A glutamine on one helix of a Methylovorus anti-sigma-factor antagonist offers both hydrogen-bonding atoms and a stretch of carbon to lean on, and a nanobody is modeled against the surface around it. All structures here are computed, so read every effect on binding as a prediction, not a measurement.

Target: MTITVNINGAMGHVVIEGEMTIFEAAEYHAALLPPVTQCHTLELDLTNVTEIDTSGLQLLVSAKLRSQQTGSTLSITGHSETVQQVLDATDLAGFFGDQVVLTASE

Starting nanobody: QVQLQESGGGLVQPGGSLRLSCAASGDISNLLFMGWYRQSPGKQRELVATIDNLGGINHVYSVKGRFTISRENAKNAWYLQMNSLKPEDTGVYYCHAKALFSPESWGQGTQVTVSS

The predicted pose of the binder on its target:
Amino acid sequence: MTITVNINGAMGHVVIEGEMTIFEAAEYHAALLPPVTQCHTLELDLTNVTEIDTSGLQLLVSAKLRSQQTGSTLSITGHSETVQQVLDATDLAGFFGDQVVLTASE
Amino acid sequence: QVQLQESGGGLVQPGGSLRLSCAASGDISNLLFMGWYRQSPGKQRELVATIDNLGGINHVYSVKGRFTISRENAKNAWYLQMNSLKPEDTGVYYCHAKALFSPESWGQGTQVTVSS
């Protein structure tokens, strides 16, 4: 799993590649949550996430809840097919807001 | 579907306390998070407090130190203890939850009124 974080002023971009599962939970927790509190806008690119389980999903939910506490915007700008299927099956696309409408056809 | 039912709202003087309760039923085996939102007159619905399945607690800054969210798993319930209430806390308080395979759920709302 690879996590790349780029912060430019109040804007953050996080790219996650590989697996978001229980085996990587500490790594993506440590990398994902600090930018949520540092940025006014955080864009999360999950285009290359190959696997996600309930642990990974819970972390995305926790990050979104933290952004609501701080009044910042967290959005998902890209979904892999695997992530999209999980978000659809769990009915969470709406919870992460409107970024699904902005995603090009995958 | 998750069904949510609030109780505990009412009229209280500034500085007073109320405890809101939310009971959950239905497809509740995998709650991802639960909590409370409120809507003041003329404003949009806003987060008050949430607790997630990782034990994370989030409060809007204006209620931190005054409101406490807690969860009672054996009863499938959570609570909002509201102390040191201010007129600005007046609004309709909604219980809110998301289970893993169900849509987001909202209660019908309970009115909290803080007036001198």

Numbering runs sequentially along each chain, with no antibody scheme. The glutamine is target Gln58, and the nanobody reaches it and its surroundings with three loops, CDR1, CDR2 and CDR3. Every mutation is in the nanobody. Each variant is built on and compared with the current lead, initially the starting design.

Problem: Phenylalanine 33 to isoleucine (CDR1) is paired with asparagine 53 to threonine (CDR2). Phe33 rests against target Val61, Leu65 and Phe95, and Asn53 against target Gln58. Would you order this variant for better predicted binding?

Solution: No, predicted binding drops, and no reliable pose emerges. Isoleucine may be too small to cover the ring's hydrophobic patch, though threonine could also contribute.

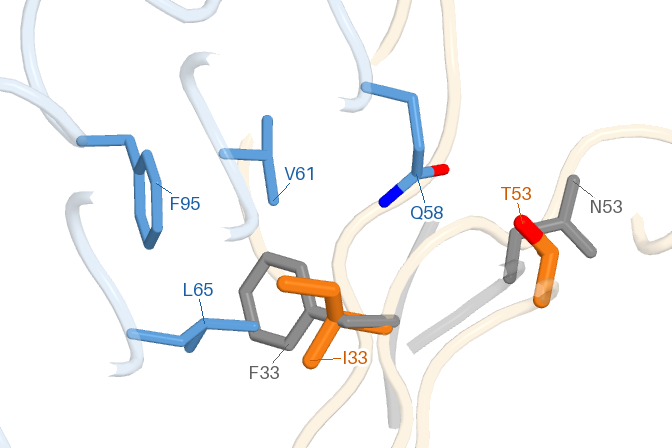
Phenylalanine 33 to isoleucine and asparagine 53 to threonine, overlaid on the earlier pose, with old side chains gray, new ones orange, and target Gln58, Val61, Leu65 and Phe95 blue. Each close-up shows one of several predicted models, with close polar atoms joined by dashes; the text goes by what most predictions agree on, which may be fewer bonds.

Problem: Rate leucine 32 to isoleucine (CDR1) with glutamate 104 to aspartate (CDR3): helps, hurts or neutral? Leu32's backbone hydrogen-bonds to target Gln58, while Glu104 grazes target Phe95.

Solution: It hurts in the prediction, leaving the placement uncertain. Both mutations are conservative, and the contacts do not explain the loss.

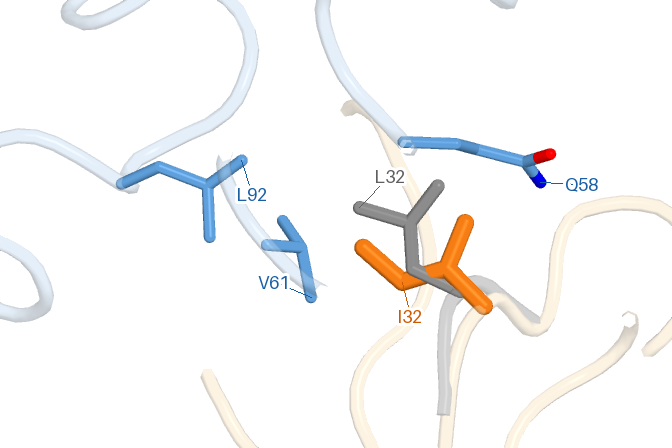
Leucine 32 to isoleucine beside target Gln58, Val61 and Leu92.

Problem: Is leucine 32 to tyrosine with aspartate 52 to phenylalanine (CDR2) expected to enhance or reduce affinity? Leu32's backbone bonds to target Gln58, and Asp52 hydrogen-bonds to target Ser62.

Solution: It is expected to reduce affinity, and the complex is poorly defined. Phenylalanine cannot make aspartate's hydrogen bond, and either ring might crowd the helix.

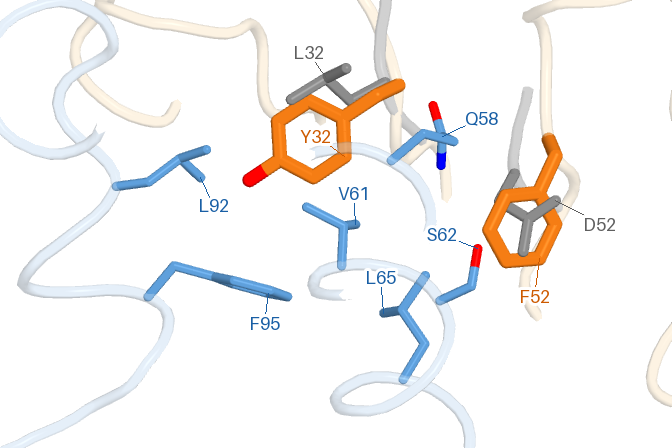
Leucine 32 to tyrosine and aspartate 52 to phenylalanine, overlaid on the earlier pose near target Gln58 and Ser62.

Problem: Does combining leucine 32 to threonine, leucine 100 to glutamine and phenylalanine 101 to leucine strengthen predicted binding? Leu32 bonds to target Gln58. In CDR3, Leu100 touches target Thr90, and Phe101 touches target Ala89 and Thr90.

Solution: No, predicted binding weakens, with no dependable pose. Two leucines turn polar and a ring disappears, which plausibly costs nonpolar contact.

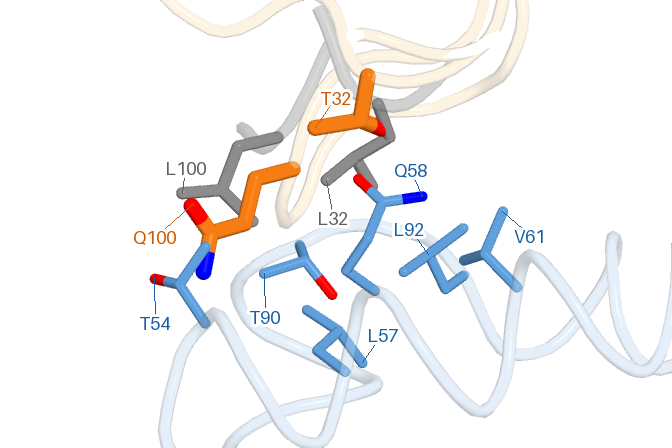
Leucine 32 to threonine and leucine 100 to glutamine, overlaid on the earlier pose near target Gln58 and Thr90.

Problem: You could order phenylalanine 33 to tryptophan with phenylalanine 101 to tyrosine. The first ring contacts target Val61, Leu65 and Phe95, the second target Ala89 and Thr90. Is predicted binding better or worse?

Solution: Better; predicted binding improves, and this variant becomes the current lead. Trp33 keeps the old partners and also reaches target Leu92, while Tyr101 stays on Ala89 and Thr90. The broader indole probably covers the hydrophobic patch more fully, but neither mutation is tested alone.

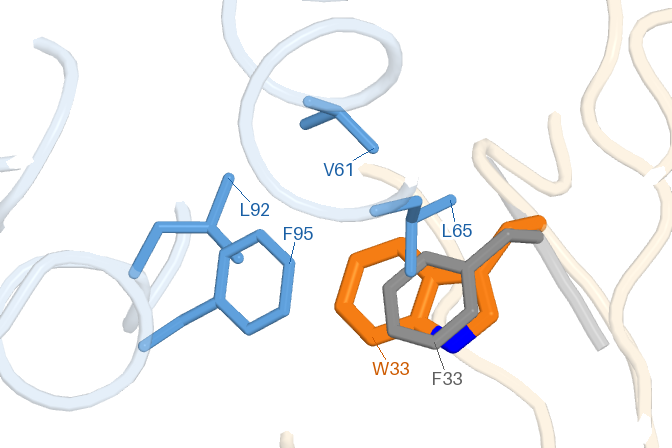
Phenylalanine 33 to tryptophan among target Val61, Leu65, Leu92 and Phe95.

Problem: How would you rate leucine 100 to tyrosine with tyrosine 101 to glutamine? Both original residues lean on target Thr90, and Tyr101 also on target Ala89.

Solution: It hurts predicted binding badly, and no clear pose remains. Moving the ring one position along may crowd one spot while uncovering the other.

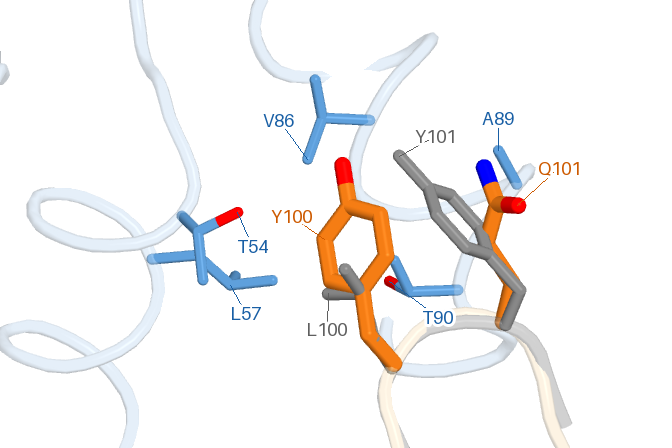
Leucine 100 to tyrosine and tyrosine 101 to glutamine near target Ala89 and Thr90.

Problem: What is expected of glycine 55 to asparagine (CDR2), serine 102 to arginine (CDR3) and glutamate 104 to serine together? Gly55 has no steady partner, Ser102 brushes target Thr90, and Glu104 brushes target Phe95.

Solution: They are expected to reduce affinity sharply, and the placement is unreliable. Such faint contacts explain little, though the long, charged arginine may fit poorly.

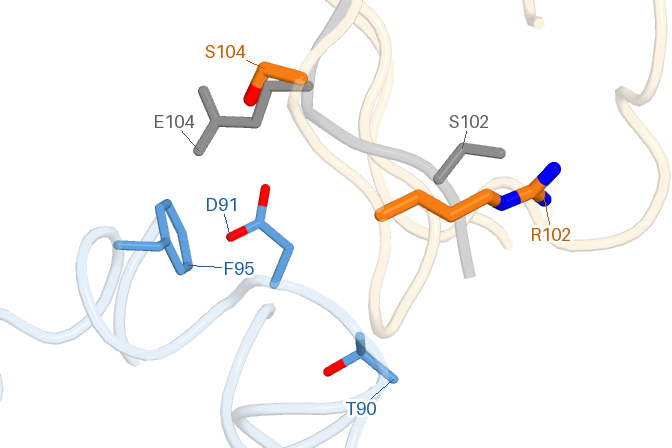
Serine 102 to arginine and glutamate 104 to serine, overlaid on the earlier pose near target Thr90, Asp91 and Phe95.

Problem: Does threonine 50 to serine (CDR2) with serine 102 to arginine give stronger predicted binding? Thr50 only skims target Leu65, as Ser102 does target Thr90.

Solution: No, modeled binding weakens greatly, without a trustworthy pose. Arg102 is shared with the previous variant, making it a suspect, though it is never isolated.

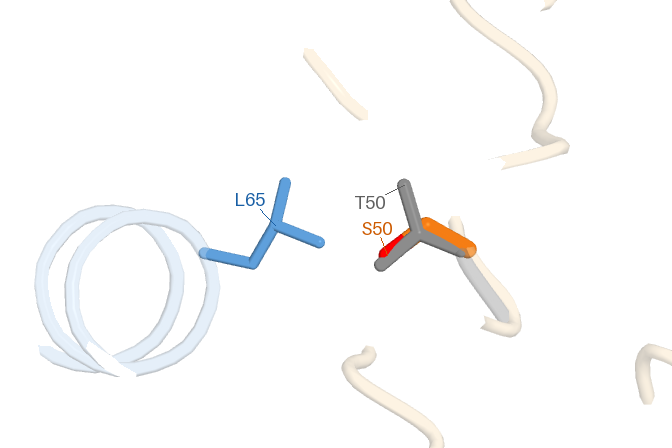
Threonine 50 to serine, overlaid on the earlier pose beside target Leu65.

Problem: A CDR1 variant carries asparagine 30 to glutamine, leucine 31 to asparagine and leucine 32 to isoleucine. Asn30 has no lasting contact, Leu31 grazes target Gln58, and Leu32's backbone bonds to it. Is it worth ordering?

Solution: Predicted binding falls steeply, so no, and the pose is unresolved. A backbone bond depends on loop shape, which these adjacent mutations could disturb.

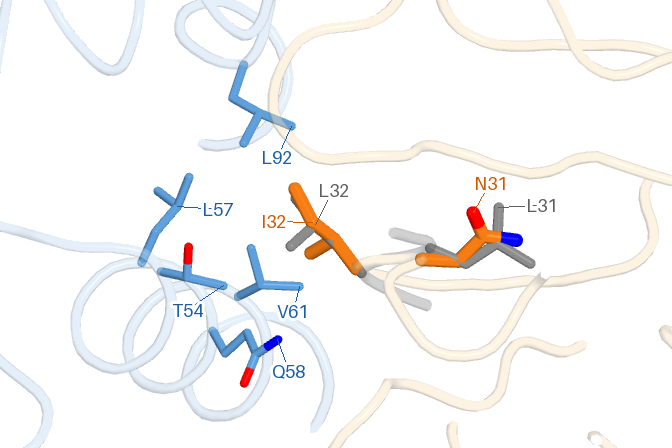
Leucine 31 to asparagine and leucine 32 to isoleucine near target Leu57, Gln58 and Val61.

Problem: Rate asparagine 53 to lysine, leucine 100 to threonine and glutamate 104 to aspartate. The original residues meet target Gln58, Thr90 and, faintly, Phe95, respectively.

Solution: The set hurts considerably in the model, which finds no convincing pose. Threonine offers less nonpolar reach than leucine, one possible cause among the three mutations.

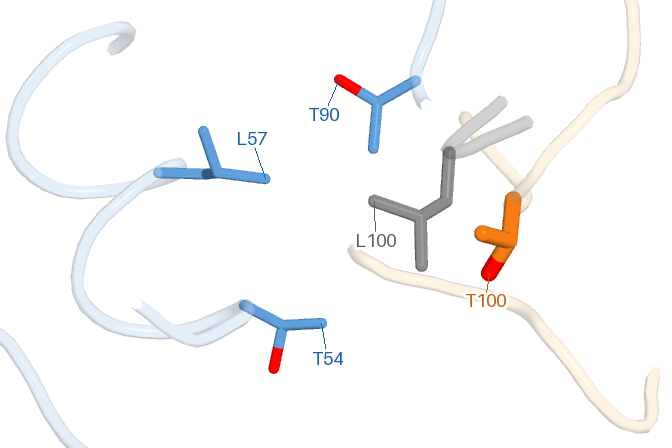
Leucine 100 to threonine near target Thr54, Leu57 and Thr90.

Problem: Should leucine 54 to phenylalanine (CDR2), leucine 100 to phenylalanine and tyrosine 101 to phenylalanine enhance or reduce affinity? Leu54 lies against target Gln58, Leu100 against target Thr90, and Tyr101 against target Ala89 and Thr90.

Solution: A large reduction is expected, and the placement is uncertain. The starting design accommodates Phe101, so suspicion falls more on the rings replacing the leucines. Hydrophobicity probably needs the right shape here.

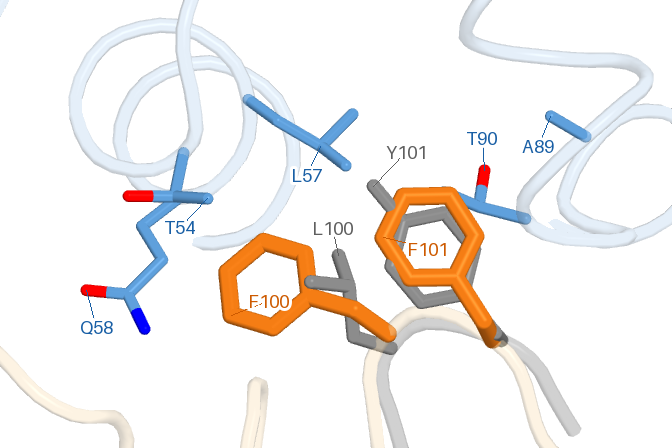
Leucine 100 to phenylalanine and tyrosine 101 to phenylalanine near target Leu57, Ala89 and Thr90.

Problem: Do aspartate 52 to arginine, leucine 54 to glutamate and leucine 100 to phenylalanine tighten predicted binding? Asp52 bonds to target Ser62, while the leucines touch target Gln58 and Thr90.

Solution: No, predicted binding is much weaker, with no settled pose. A short hydrogen-bond acceptor becomes a long donor, a nonpolar contact becomes charged, and Phe100 recurs; any could be responsible.

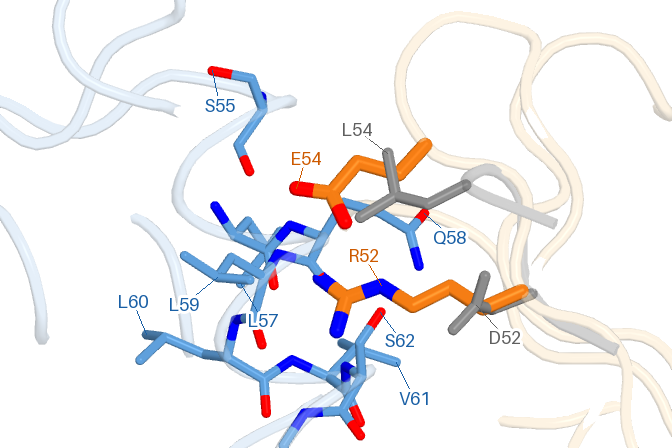
Aspartate 52 to arginine and leucine 54 to glutamate, overlaid on the earlier pose near target Gln58, Leu59 and Ser62.

Problem: Would you order leucine 32 to isoleucine with asparagine 53 to threonine? Both original residues contact target Gln58, Leu32 through its backbone.

Solution: Not on this prediction: binding drops markedly and the complex is ill defined. Both replacements branch close to the backbone, which might distort the loops around Gln58.

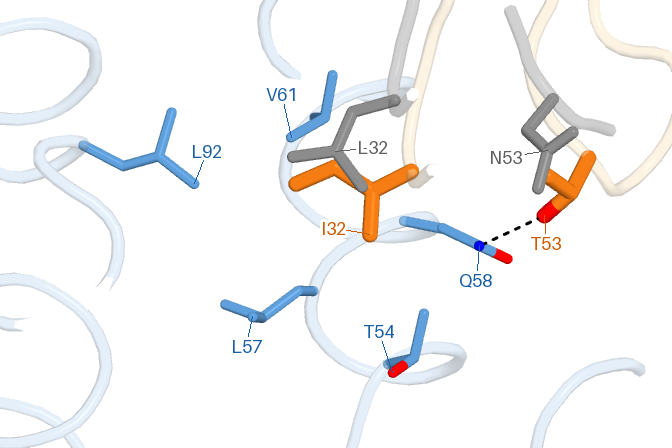
Leucine 32 to isoleucine and asparagine 53 to threonine near target Gln58 and Val61.

Problem: Does asparagine 30 to valine with leucine 100 to tyrosine help, hurt or neither? Asn30 lacks a steady partner, and Leu100 sits against target Thr90.

Solution: It hurts predicted binding, and no firm pose appears. Tyr101 is retained this time, which adds to the suspicion that a ring suits position 100 poorly.

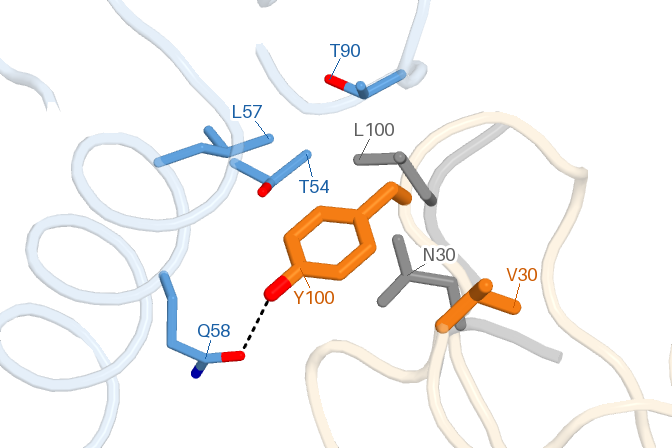
Leucine 100 to tyrosine and asparagine 30 to valine near target Leu57, Gln58 and Thr90.

Problem: Are methionine 34 to alanine (CDR1), threonine 50 to serine and glycine 55 to asparagine expected to enhance or reduce affinity? Met34 and Gly55 make no steady target contact, and Thr50 skims target Leu65.

Solution: They are expected to enhance it greatly, and this variant becomes the current lead. Ala34 still has no steady contact, Ser50 settles against Leu65, and Asn55 brushes target Ala25, Ala26 and Ser55. Nanobody Asp52 gains a hydrogen bond to target Gln58 and contact with Leu65, while nanobody Leu54 reaches target His29. In exchange, nanobody Asn53 loosens from Gln58, and nanobody Asn58 loses its bond to target Arg66 and its contact with target Gln69.

The smaller side chains may let CDR2 reseat. Ser50 and Asn55 each appeared in a losing variant alongside Arg102, so their effect may depend on their company, and no single mutation earns the credit.

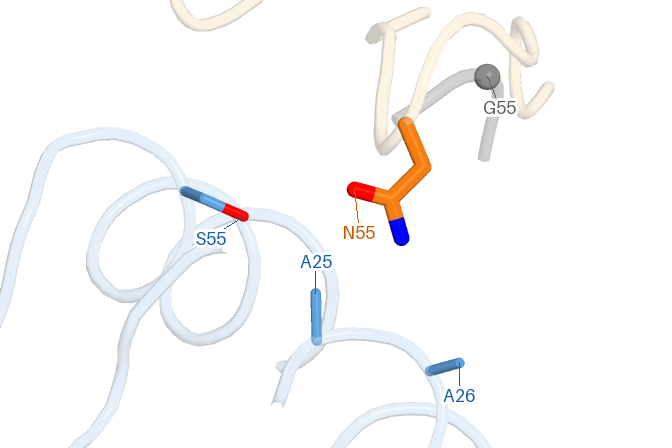
Glycine 55 to asparagine near target Ala25, Ala26 and Ser55, with the earlier nanobody overlaid on the new pose.

Problem: Do leucine 32 to glycine, tyrosine 101 to leucine and serine 102 to threonine strengthen predicted binding? Leu32 bonds to target Gln58, Tyr101 covers target Ala89 and Thr90, and Ser102 grazes Thr90.

Solution: No, it is predicted to weaken greatly, with no credible pose. Glycine may loosen CDR1, and leucine lacks the flat face of a ring.

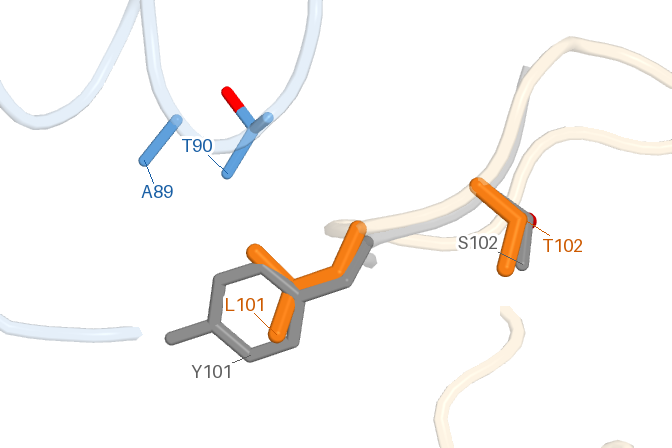
Tyrosine 101 to leucine and serine 102 to threonine, overlaid on the earlier pose beside target Ala89 and Thr90.

Problem: Consider ordering aspartate 52 to glutamate with leucine 100 to glycine. Asp52 now bonds to target Gln58 and Ser62 and touches target Leu65; Leu100 touches target Thr90. Better or worse?

Solution: Far worse in the prediction, and the placement is doubtful. Glutamate keeps the charge but may overshoot the bonding partners, while glycine leaves no side chain to meet Thr90.

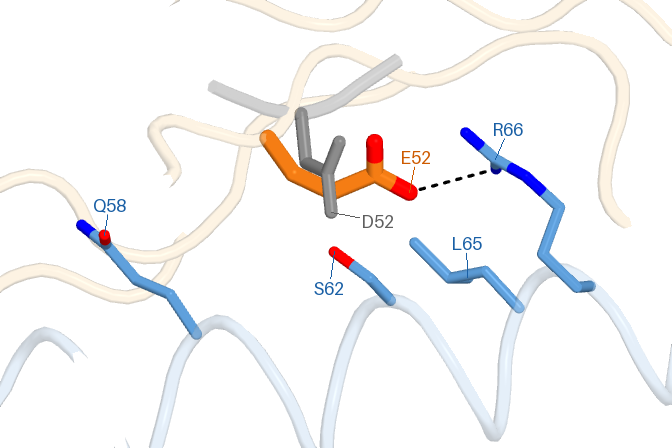
Aspartate 52 to glutamate near target Gln58, Ser62, Leu65 and Arg66.

Problem: Rate leucine 32 to lysine with asparagine 53 to histidine. Leu32's backbone bonds to target Gln58, which Asn53 now only brushes.

Solution: The pair hurts predicted binding severely, leaving no reliable pose. Lysine may bring an unwelcome charge near target Val61 and Leu92, although histidine's share is unknown.

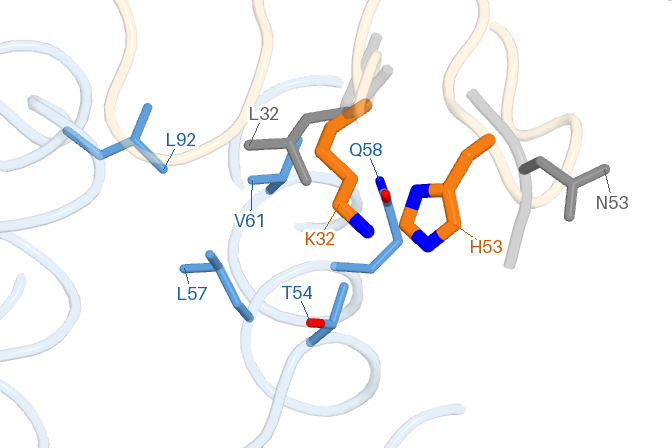
Leucine 32 to lysine and asparagine 53 to histidine, overlaid on the earlier pose near target Gln58, Val61 and Leu92.

Problem: What effect on affinity is expected from serine 50 to glutamate, leucine 54 to proline and asparagine 55 to arginine? Ser50 meets target Leu65, Leu54 nestles against target His29, Gln58 and Leu59, and Asn55 skims target Ala25, Ala26 and Ser55.

Solution: A steep reduction is expected, and the pose is unresolved. Glutamate brings charge toward a leucine, proline constrains the loop and arginine adds bulk, so each could unseat CDR2.

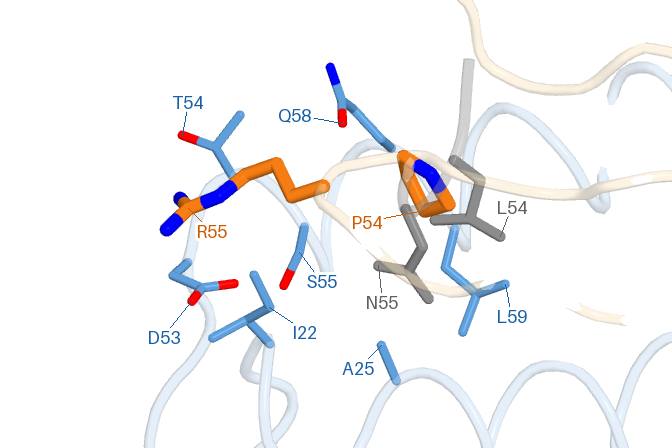
Leucine 54 to proline and asparagine 55 to arginine near target Ala25, Ser55, Gln58 and Leu59.

The best design overall carries phenylalanine 33 to tryptophan, methionine 34 to alanine, threonine 50 to serine, glycine 55 to asparagine and phenylalanine 101 to tyrosine. It is predicted to bind far better than the start, with a confidently modeled interface.

Final nanobody: QVQLQESGGGLVQPGGSLRLSCAASGDISNLLWAGWYRQSPGKQRELVASIDNLNGINHVYSVKGRFTISRENAKNAWYLQMNSLKPEDTGVYYCHAKALYSPESWGQGTQVTVSS

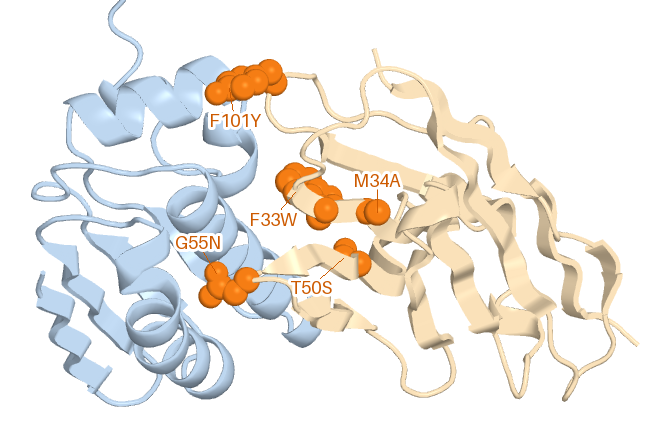
The whole final complex, with the target pale blue, the nanobody pale orange and the mutated side chains as orange spheres.

The predictions favor a broad aromatic at nanobody position 33, covering target Val61, Leu65, Leu92 and Phe95. They favor short, acidic Asp52 bonding to target Gln58 and Ser62, Leu32 presenting its backbone to Gln58, and Leu54 against target His29, Gln58 and Leu59. Small residues at 34 and 50, together with Asn55, suit this arrangement.

In CDR3, the favored design sets Leu100 and an aromatic at 101 against target Thr90, with Lys98 bonding to that residue's backbone and touching target Leu92. Nanobody framework residues Leu47, Tyr61 and Ser62 complete the interface along target Leu65, Arg66, Gln68 and Gln69, though they, like Lys98, are never varied.

The predictions argue against replacing Leu32, Asp52, Leu54 or Leu100, removing the ring at 33 or 101, or putting arginine at 102. Because the mutations always come in groups, each of these preferences remains an inference.